The target was a phage protein, or possibly one domain of it. Its binding site consisted of a helix bearing both hydrophobic and acidic side chains, together with neighbouring loops and part of a strand.

Target sequence: MAERFRKKPVVIEARQTGVNYDIDCEILAWSGGKLRHPDETEPNELFVIPTLEGQMVVSIGDWVIQGVKGEFYPCKPDIFEQTYEKEN

Starting minibinder sequence: SVQELVERADEMPSDEEQRRLLLELVAADPAEFVRAATRAIRSGRISPSYRDRLREMVRRLTALLAA

A model of the two together, with the target as the first chain:
């Protein structure tokens, strides 16, 4: 039988792409992102970022999250809204 | 030079092409982009609306790089 666990709550930093390109440039620099050659890109790809799982695509509207150890990873906007809430 | 590329981005025919060029320059070296964009802002060779846009980009990236 698998044991059941509850994930500890954490606070992370996140920024959403696709709002305007000033912010997209900031997210790129913050996350260590880079552009791929146009021949290699996916539809709606803004840039790619290095993650613990390897290089991952950031598409327009995706969030970029910085985890508690400083690691970066992308998150789809619908999943982000279901998973995170703004801390006040 | 990076400054010349930043100034030429003002002449791009669409916002999408301008954004792509600026993203490429930031990705290559964000600190060099900030220095080059600051010089471009002072140069008198770019339009007022693009200059305002560059000022906002420089402000955001400068704050990020200082943290």
């Amino acid at each position: 039988m698998a044991e059941r666990f509850r994930k500890k709550p954490v606070v992370i930093e996140a920024r959403q792409t696709g709002v305007n390109y000033d912010i997209d440039c900031e997210i790129l620099a913050w996350s260590g992102g880079k552009l791929r050659h146009p021949d290699e890109t996916e539809p709606n790809e803004l840039f790619v970022i290095p993650t613990l799982e390897g290089q991952m695509v950031v598409s327009i509207g995706d969030w970029v999250i910085q985890g508690v150890k400083g690691e970066f990873y992308p998150c789809k906007p619908d999943i982000f809204e279901q998973t995170y809430e703004k801390e006040n | 030079s990076v400054q010349e590329l930043v100034e030429r981005a003002d002449e791009m025919p669409s916002d999408e092409e301008q954004r792509r060029l600026l993203l490429e320059l930031v990705a290559a070296d964000p600190a060099e982009f900030v220095r080059a964009a600051t010089r471009a802002i002072r140069s008198g060779r770019i339009s007022p609306s693009y200059r305002d846009r560059l000022r906002e980009m420089v402000r955001r990236l400068t704050a990020l790089l200082a943290a």

Nothing was measured, and all structures and outcomes were computed predictions.

The 67-residue binder met the target through its second and fourth helices. In helix 2, Gln18, Arg19 and Leu22 gathered around target Tyr21, while Leu23, Val26 and Ala27 covered a patch formed by target Cys25, Leu28 and Leu35. Helix 4 ran along the target helix, past the acidic Asp22 and Glu26. Each trial was built on and compared with the current lead, initially this starting design.

## Trial 1: A27D and R60A

With A27D and R60A, the modelled interface deteriorated. Binder Ala27 had rested against target Leu28, and binder Arg60 had formed a salt bridge with target Glu26. The variant could not be placed reliably. A carboxylate beside a leucine may have been unfavourable, but the two effects were not separated.

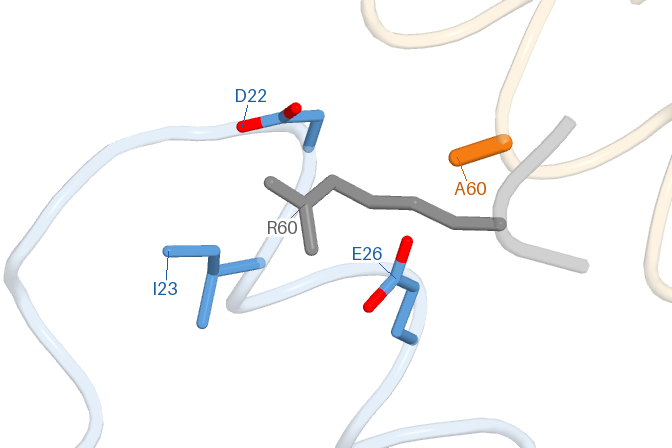
R60A is shown near target Asp22, Ile23 and Glu26, with the old side chain gray, the new one orange and target residues blue. Only one of the repeated predictions is pictured each time, with dashes for its possible hydrogen bonds; the text follows the consensus of the predictions, so the two can differ.

## Trial 2: D15E

D15E came out far ahead in the prediction and entered the current lead. In binder helix 2, both aspartate and the longer glutamate only grazed target Tyr21, so direct contact did not explain the gain. Elsewhere, binder Arg19 reached target Leu46 and binder Arg53 formed a salt bridge with target Asp22, suggesting an indirect effect on how the helices settled.

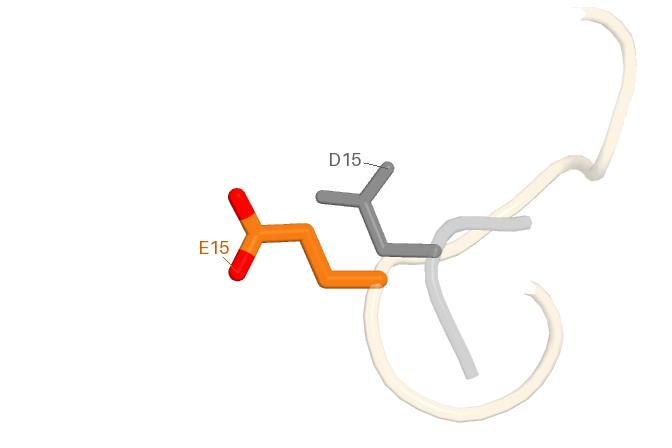
D15E is shown with no target residue near enough to be drawn.

## Trial 3: V26I

V26I made the modelled interaction much weaker. Binder Val26, in helix 2, had lain against target Cys25, and isoleucine gave no dependable pose. The edit preserved hydrophobicity and branching while adding just one carbon, which suggested that there was little spare room.

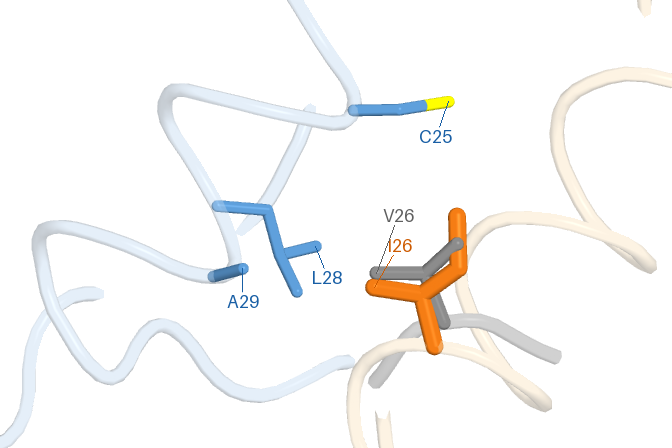
V26I is shown beside target Cys25, Leu28 and Ala29.

## Trial 4: L23F, E32V and Y50F

Together, L23F, E32V and Y50F were predicted to be harmful. Binder Phe23 kept the leucine's contacts with target Asp24, Cys25, Leu28 and Leu35, and extended to Leu46 and Tyr21, making a backbone hydrogen bond to the latter. Binder position 32, in helix 3, stayed off the interface, and position 50 lost its faint contact with target Tyr21.

Further backbone hydrogen bonds appeared, but binder Gln18 lost its hold on target Tyr21 and binder Arg19 left target Leu46. The larger ring may have displaced its neighbours, although no single edit could be blamed.

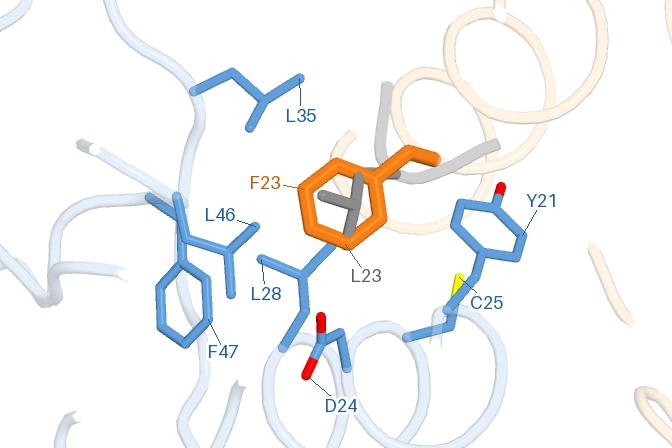
L23F is shown among target Tyr21, Asp24, Cys25, Leu28, Leu35 and Leu46.

## Trial 5: R20H, L23F and M57N

The modelled interface deteriorated sharply with R20H, L23F and M57N, and the new contacts could not be resolved. Binder Arg20 had hydrogen-bonded to the backbone of target Arg36, while binder Met57 had covered target Tyr21, Asp22 and Cys25. Short, polar asparagine was probably a poor substitute for methionine, though the two helix 2 edits may also have contributed.

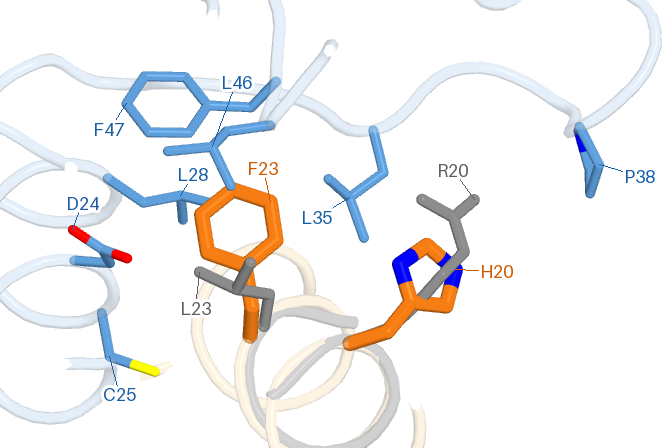
L23F and R20H are overlaid on the earlier pose, near target Cys25, Leu28, Leu35 and Pro38.

## Trial 6: L23F, M57K and L61R

The variant carrying L23F, M57K and L61R fell far behind in the prediction. Binder Leu23 and Met57 had both packed against target Cys25, and binder Leu61 had lightly brushed target Cys25, Glu26 and Ala29. No trustworthy pose remained. Burying positive charges in this largely nonpolar region plausibly cost more than the nearby acids could repay.

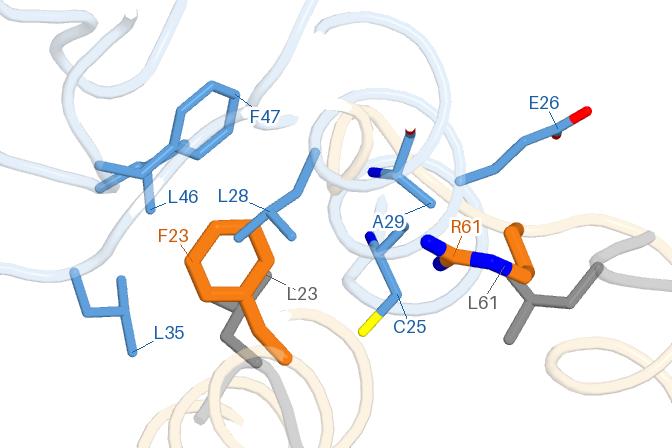
L23F and L61R are overlaid on the earlier pose, near target Cys25, Glu26, Leu28, Ala29 and Leu35.

## Trial 7: Y50F

Y50F alone was predicted to be harmless but brought no clear gain, and it was not retained. With or without its hydroxyl, this ring in binder helix 4 only skimmed target Tyr21, consistent with the hydroxyl contributing little.

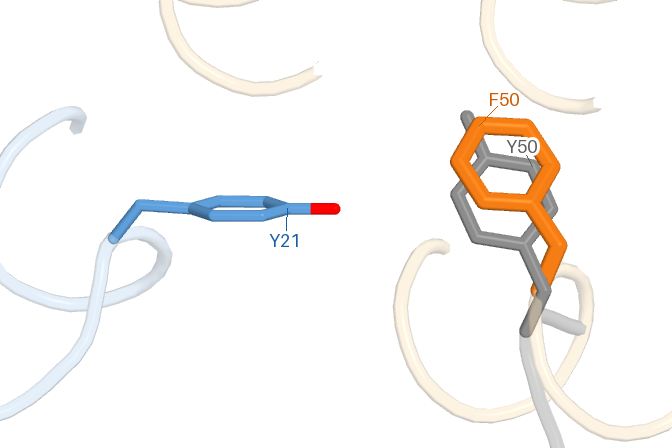
Y50F is shown next to target Tyr21.

## Trial 8: E56R

E56R left the modelled interaction about as strong as before, so the current lead stood. In binder helix 4, Glu56 had sat at the edge of contact with target Asp22, and arginine turned this like-charge pairing into a salt bridge. Exposed salt bridges often yield little because water competes for both partners, which may have applied here.

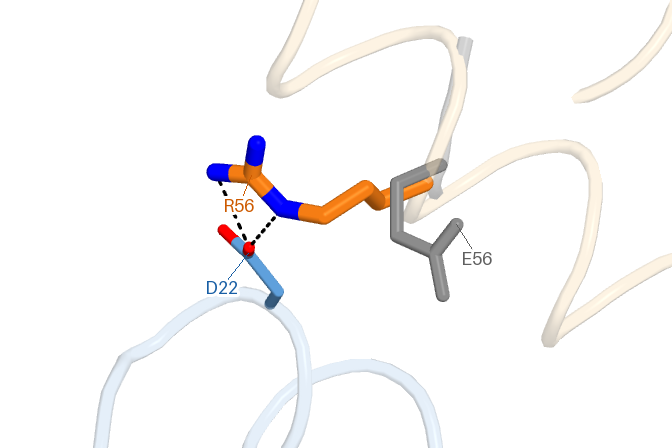
E56R is shown next to target Asp22.

## Trial 9: L64M

L64M was predicted to be very harmful. Near the end of binder helix 4, methionine contacted target Ala29 and Trp30 just as leucine had. Binder Pro30 gained contact with target Ala29, while binder Arg19 lost target Leu46. These modest changes did not account for so large a decline.

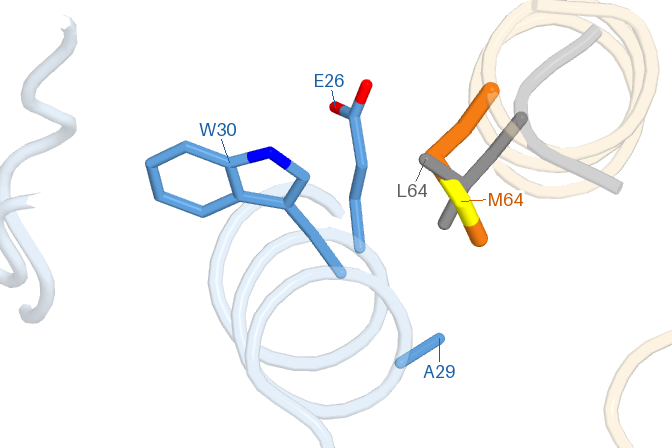
L64M is shown with target Glu26, Ala29 and Trp30.

## Trial 10: A27I

After A27I, the modelled interaction became far weaker. The methyl group of binder Ala27 had fitted against target Leu28, whereas the isoleucine variant found no convincing placement. A bulky, branched side chain probably held helix 2 away from the surface, despite being hydrophobic.

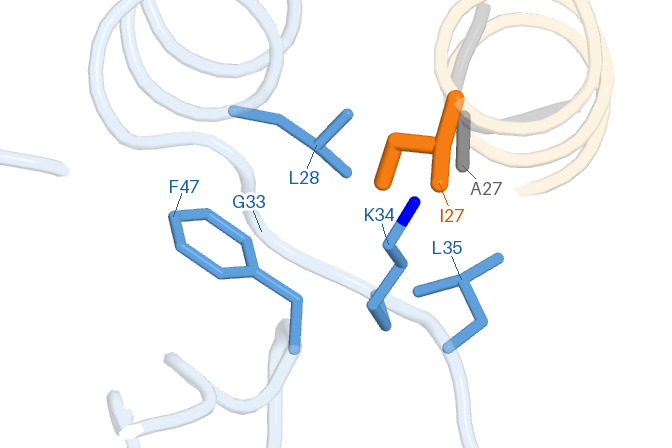
A27I is overlaid on the earlier pose, near target Leu28, Gly33, Lys34, Leu35 and Phe47.

## Trial 11: L23R and R53Q

L23R with R53Q came out far behind in the prediction, leaving the binding geometry uncertain. Binder Leu23 had occupied the patch around target Cys25, Leu28 and Leu35, and binder Arg53 had lain on target Tyr21 while pairing with Asp22. The edits put a charge on a hydrophobic surface and removed one from beside an acid, and either could have caused the loss.

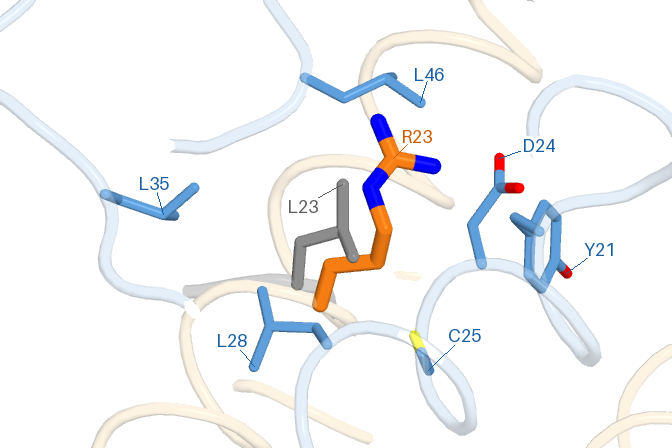
L23R is overlaid on the earlier pose, near target Asp24, Cys25, Leu28 and Leu35.

## Trial 12: Y50F and E56R

When Y50F and E56R were combined, the modelled interface improved, and both joined the current lead. Binder Arg56 again formed a salt bridge with target Asp22. Binder Phe50 remained in marginal contact with target Tyr21, which binder Met57 no longer touched. Neither edit had helped noticeably alone, so small benefits may have added up, although the contacts did not show how.

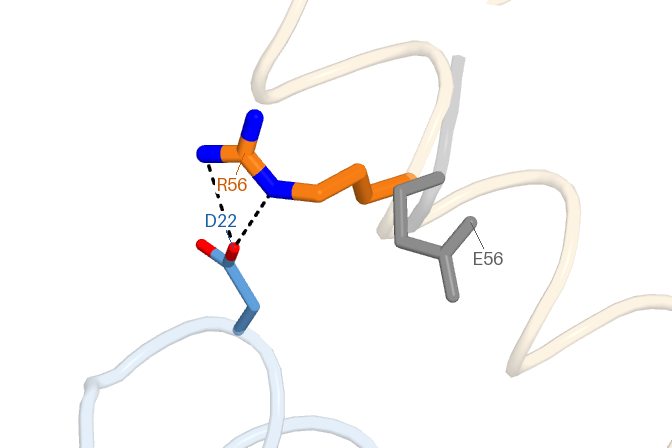
E56R is shown with target Asp22.

## Trial 13: R20Y and L23S

R20Y and L23S greatly weakened the modelled interaction. Binder Arg20 had touched target Leu35 and Pro38 and hydrogen-bonded to the Arg36 backbone, while binder Leu23 had covered target Cys25, Leu28 and Leu35. No reliable complex emerged. Serine probably left the hydrophobic patch unfilled, and tyrosine may have failed to reproduce the loop contacts.

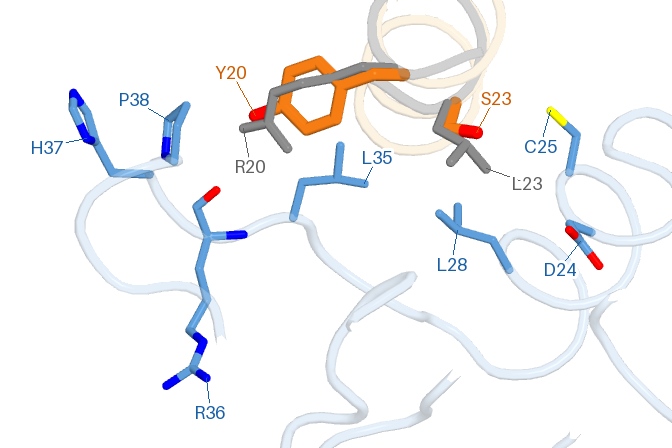
L23S and R20Y are overlaid on the earlier pose, near target Cys25, Leu28, Leu35, Arg36 and Pro38.

## Trial 14: L23I, R60K and L61V

The combination of L23I, R60K and L61V was predicted to be severely harmful. Binder Leu23 had filled the hydrophobic patch, Arg60 had paired with target Glu26, and Leu61 had just reached the target helix. Each edit preserved chemical class, yet the variant had no well-defined pose. Shape may have mattered, since isoleucine and valine branch close to the backbone and suit helices less well than leucine.

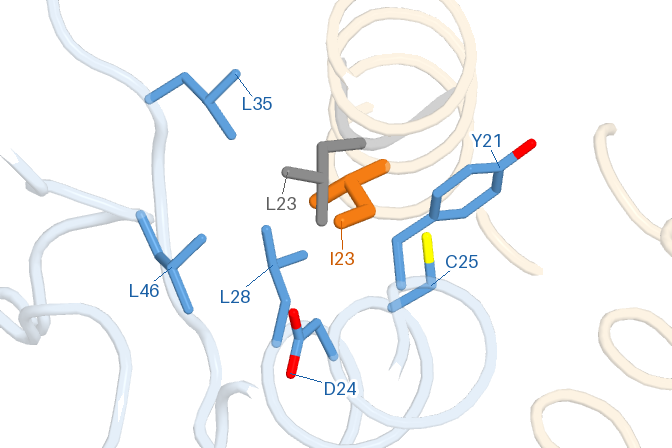
L23I is overlaid on the earlier pose, near target Tyr21, Cys25, Leu28 and Leu35.

## Trial 15: R19M and V26L

With R19M and V26L, the modelled interface deteriorated greatly, and no credible pose was obtained. Binder Arg19 had rested on target Tyr21 and Leu46, and binder Val26 on target Cys25. Crowding by leucine would agree with the V26I result, but losing a positive charge near this acidic site was also a possible cause.

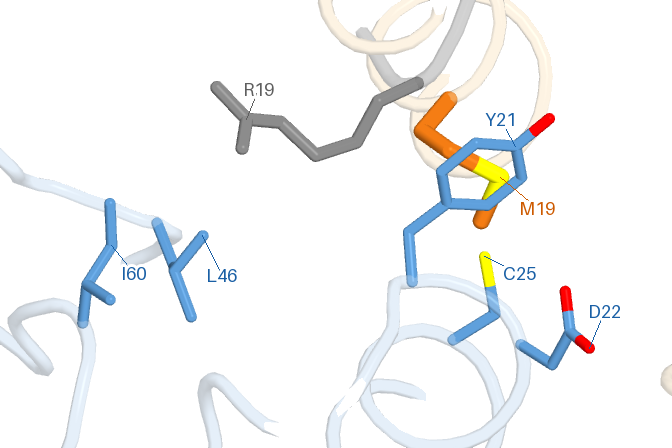
R19M is overlaid on the earlier pose, near target Tyr21, Asp22, Cys25, Leu46 and Ile60.

## Trial 16: R53K

R53K came out behind in the prediction. In binder helix 4, lysine preserved the packing and hydrogen bond with target Tyr21 but lost the salt bridge to target Asp22, which binder Arg60 took up. The broad guanidinium group of arginine appeared better able to engage ring and acid at once.

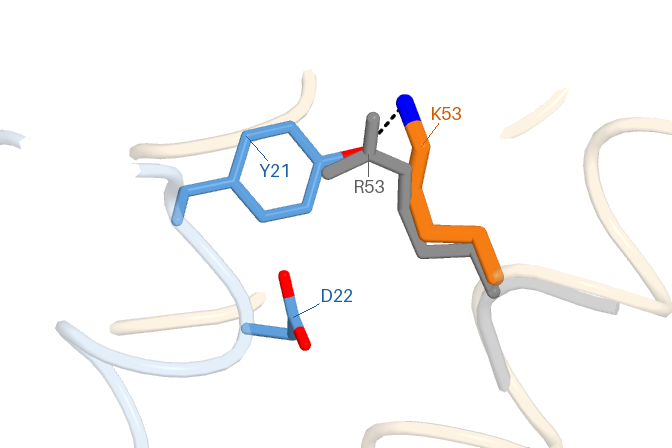
R53K is shown with target Tyr21 and Asp22.

## Trial 17: Q18A, L23F and R60A

Q18A, L23F and R60A made the modelled interaction much stronger, and all three passed into the current lead. Binder Ala18 still touched target Tyr21, without the glutamine's hydrogen bond. Binder Phe23 kept target Cys25 and Leu35, left Leu28, and added Tyr21, Asp24 and Leu46. Binder Ala60 lay against target Cys25 and Glu26, with the salt bridge gone.

The pose shifted, bringing binder Glu15 onto target Asn20 and into a hydrogen bond with the Tyr21 backbone, though also near the like charge of Asp22. Binder Arg20 lost its hydrogen bond to target Arg36, and binder Glu24 and Val26 left target Leu35 and Cys25, respectively. Earlier variants containing L23F had all fared worse, so the alanines may have given the ring room to settle, but no edit was isolated.

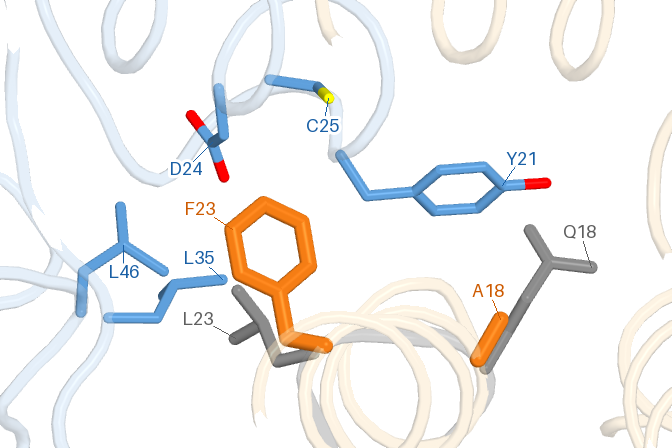
L23F and Q18A are shown with the old binder overlaid on the new pose, near target Tyr21, Asp24, Cys25, Leu35 and Leu46.

## Trial 18: A27S and A60E

A27S with A60E was predicted to be highly harmful. Binder Ala27 had touched target Leu35, and binder Ala60 had touched target Cys25 and Glu26. The variant could not be positioned with confidence. Glutamate may have been repelled by target Glu26, and the serine hydroxyl may have been poorly accommodated against a leucine.

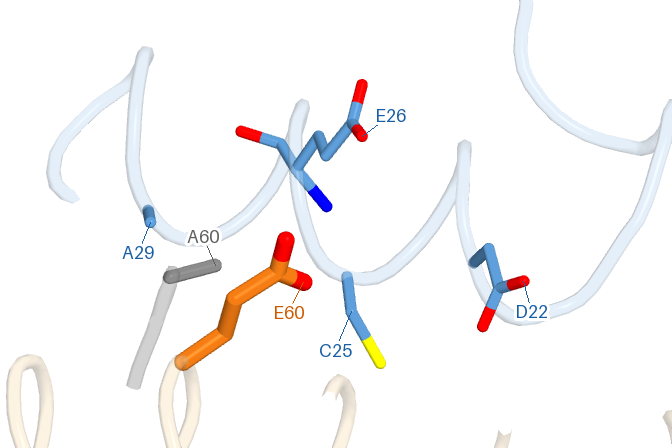
A60E is shown near target Asp22, Cys25, Glu26 and Ala29.

## The final design and the target's preferences

The best design was that of trial 17, which carried D15E, Q18A, L23F, Y50F, E56R and R60A. It came out far ahead of the start in the prediction, with a confidently modelled interface.

Final sequence: SVQELVERADEMPSEEEARRLLFELVAADPAEFVRAATRAIRSGRISPSFRDRLRRMVRALTALLAA

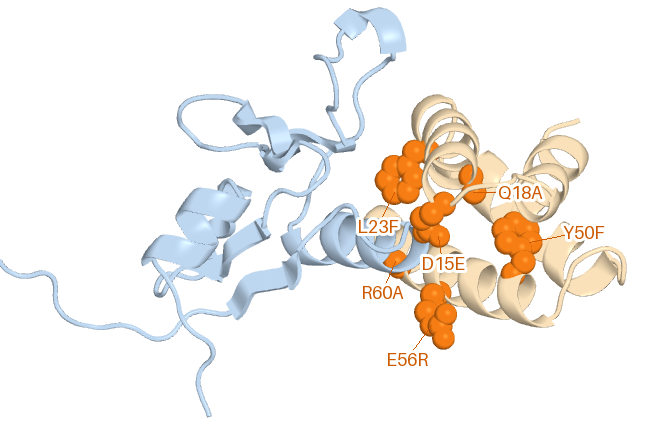
The whole final complex is shown with the target pale blue, the binder pale orange and side chains that differ from the start as orange spheres.

The predictions favoured a closely fitted hydrophobic centre. Binder Phe23, Met57 and Leu61 surrounded target Cys25, while binder Ala18, Leu22 and Phe50 helped enclose target Tyr21. Position 23 suited a large nonpolar side chain, with phenylalanine coming out ahead only in the design that also had alanines at 18 and 60. Valine at 26 and alanine at 27, which finally rested on target Leu35, were preferred to isoleucine, as was leucine to methionine at 64.

Around this centre, the predictions favoured glutamate over aspartate at binder position 15 and arginines facing the target's acids. Binder Arg19 paired with target Asp24, and binder Arg53 and Arg56 with target Asp22, whereas a salt bridge to target Glu26 was dispensable. The clearest changes to avoid were added bulk at binder positions 26 and 27, methionine at 64 and lysine at 53. On the less direct evidence of combined edits, the predictions also disfavoured polar or charged side chains at 23, 27, 57 and 61, and an acid at 60.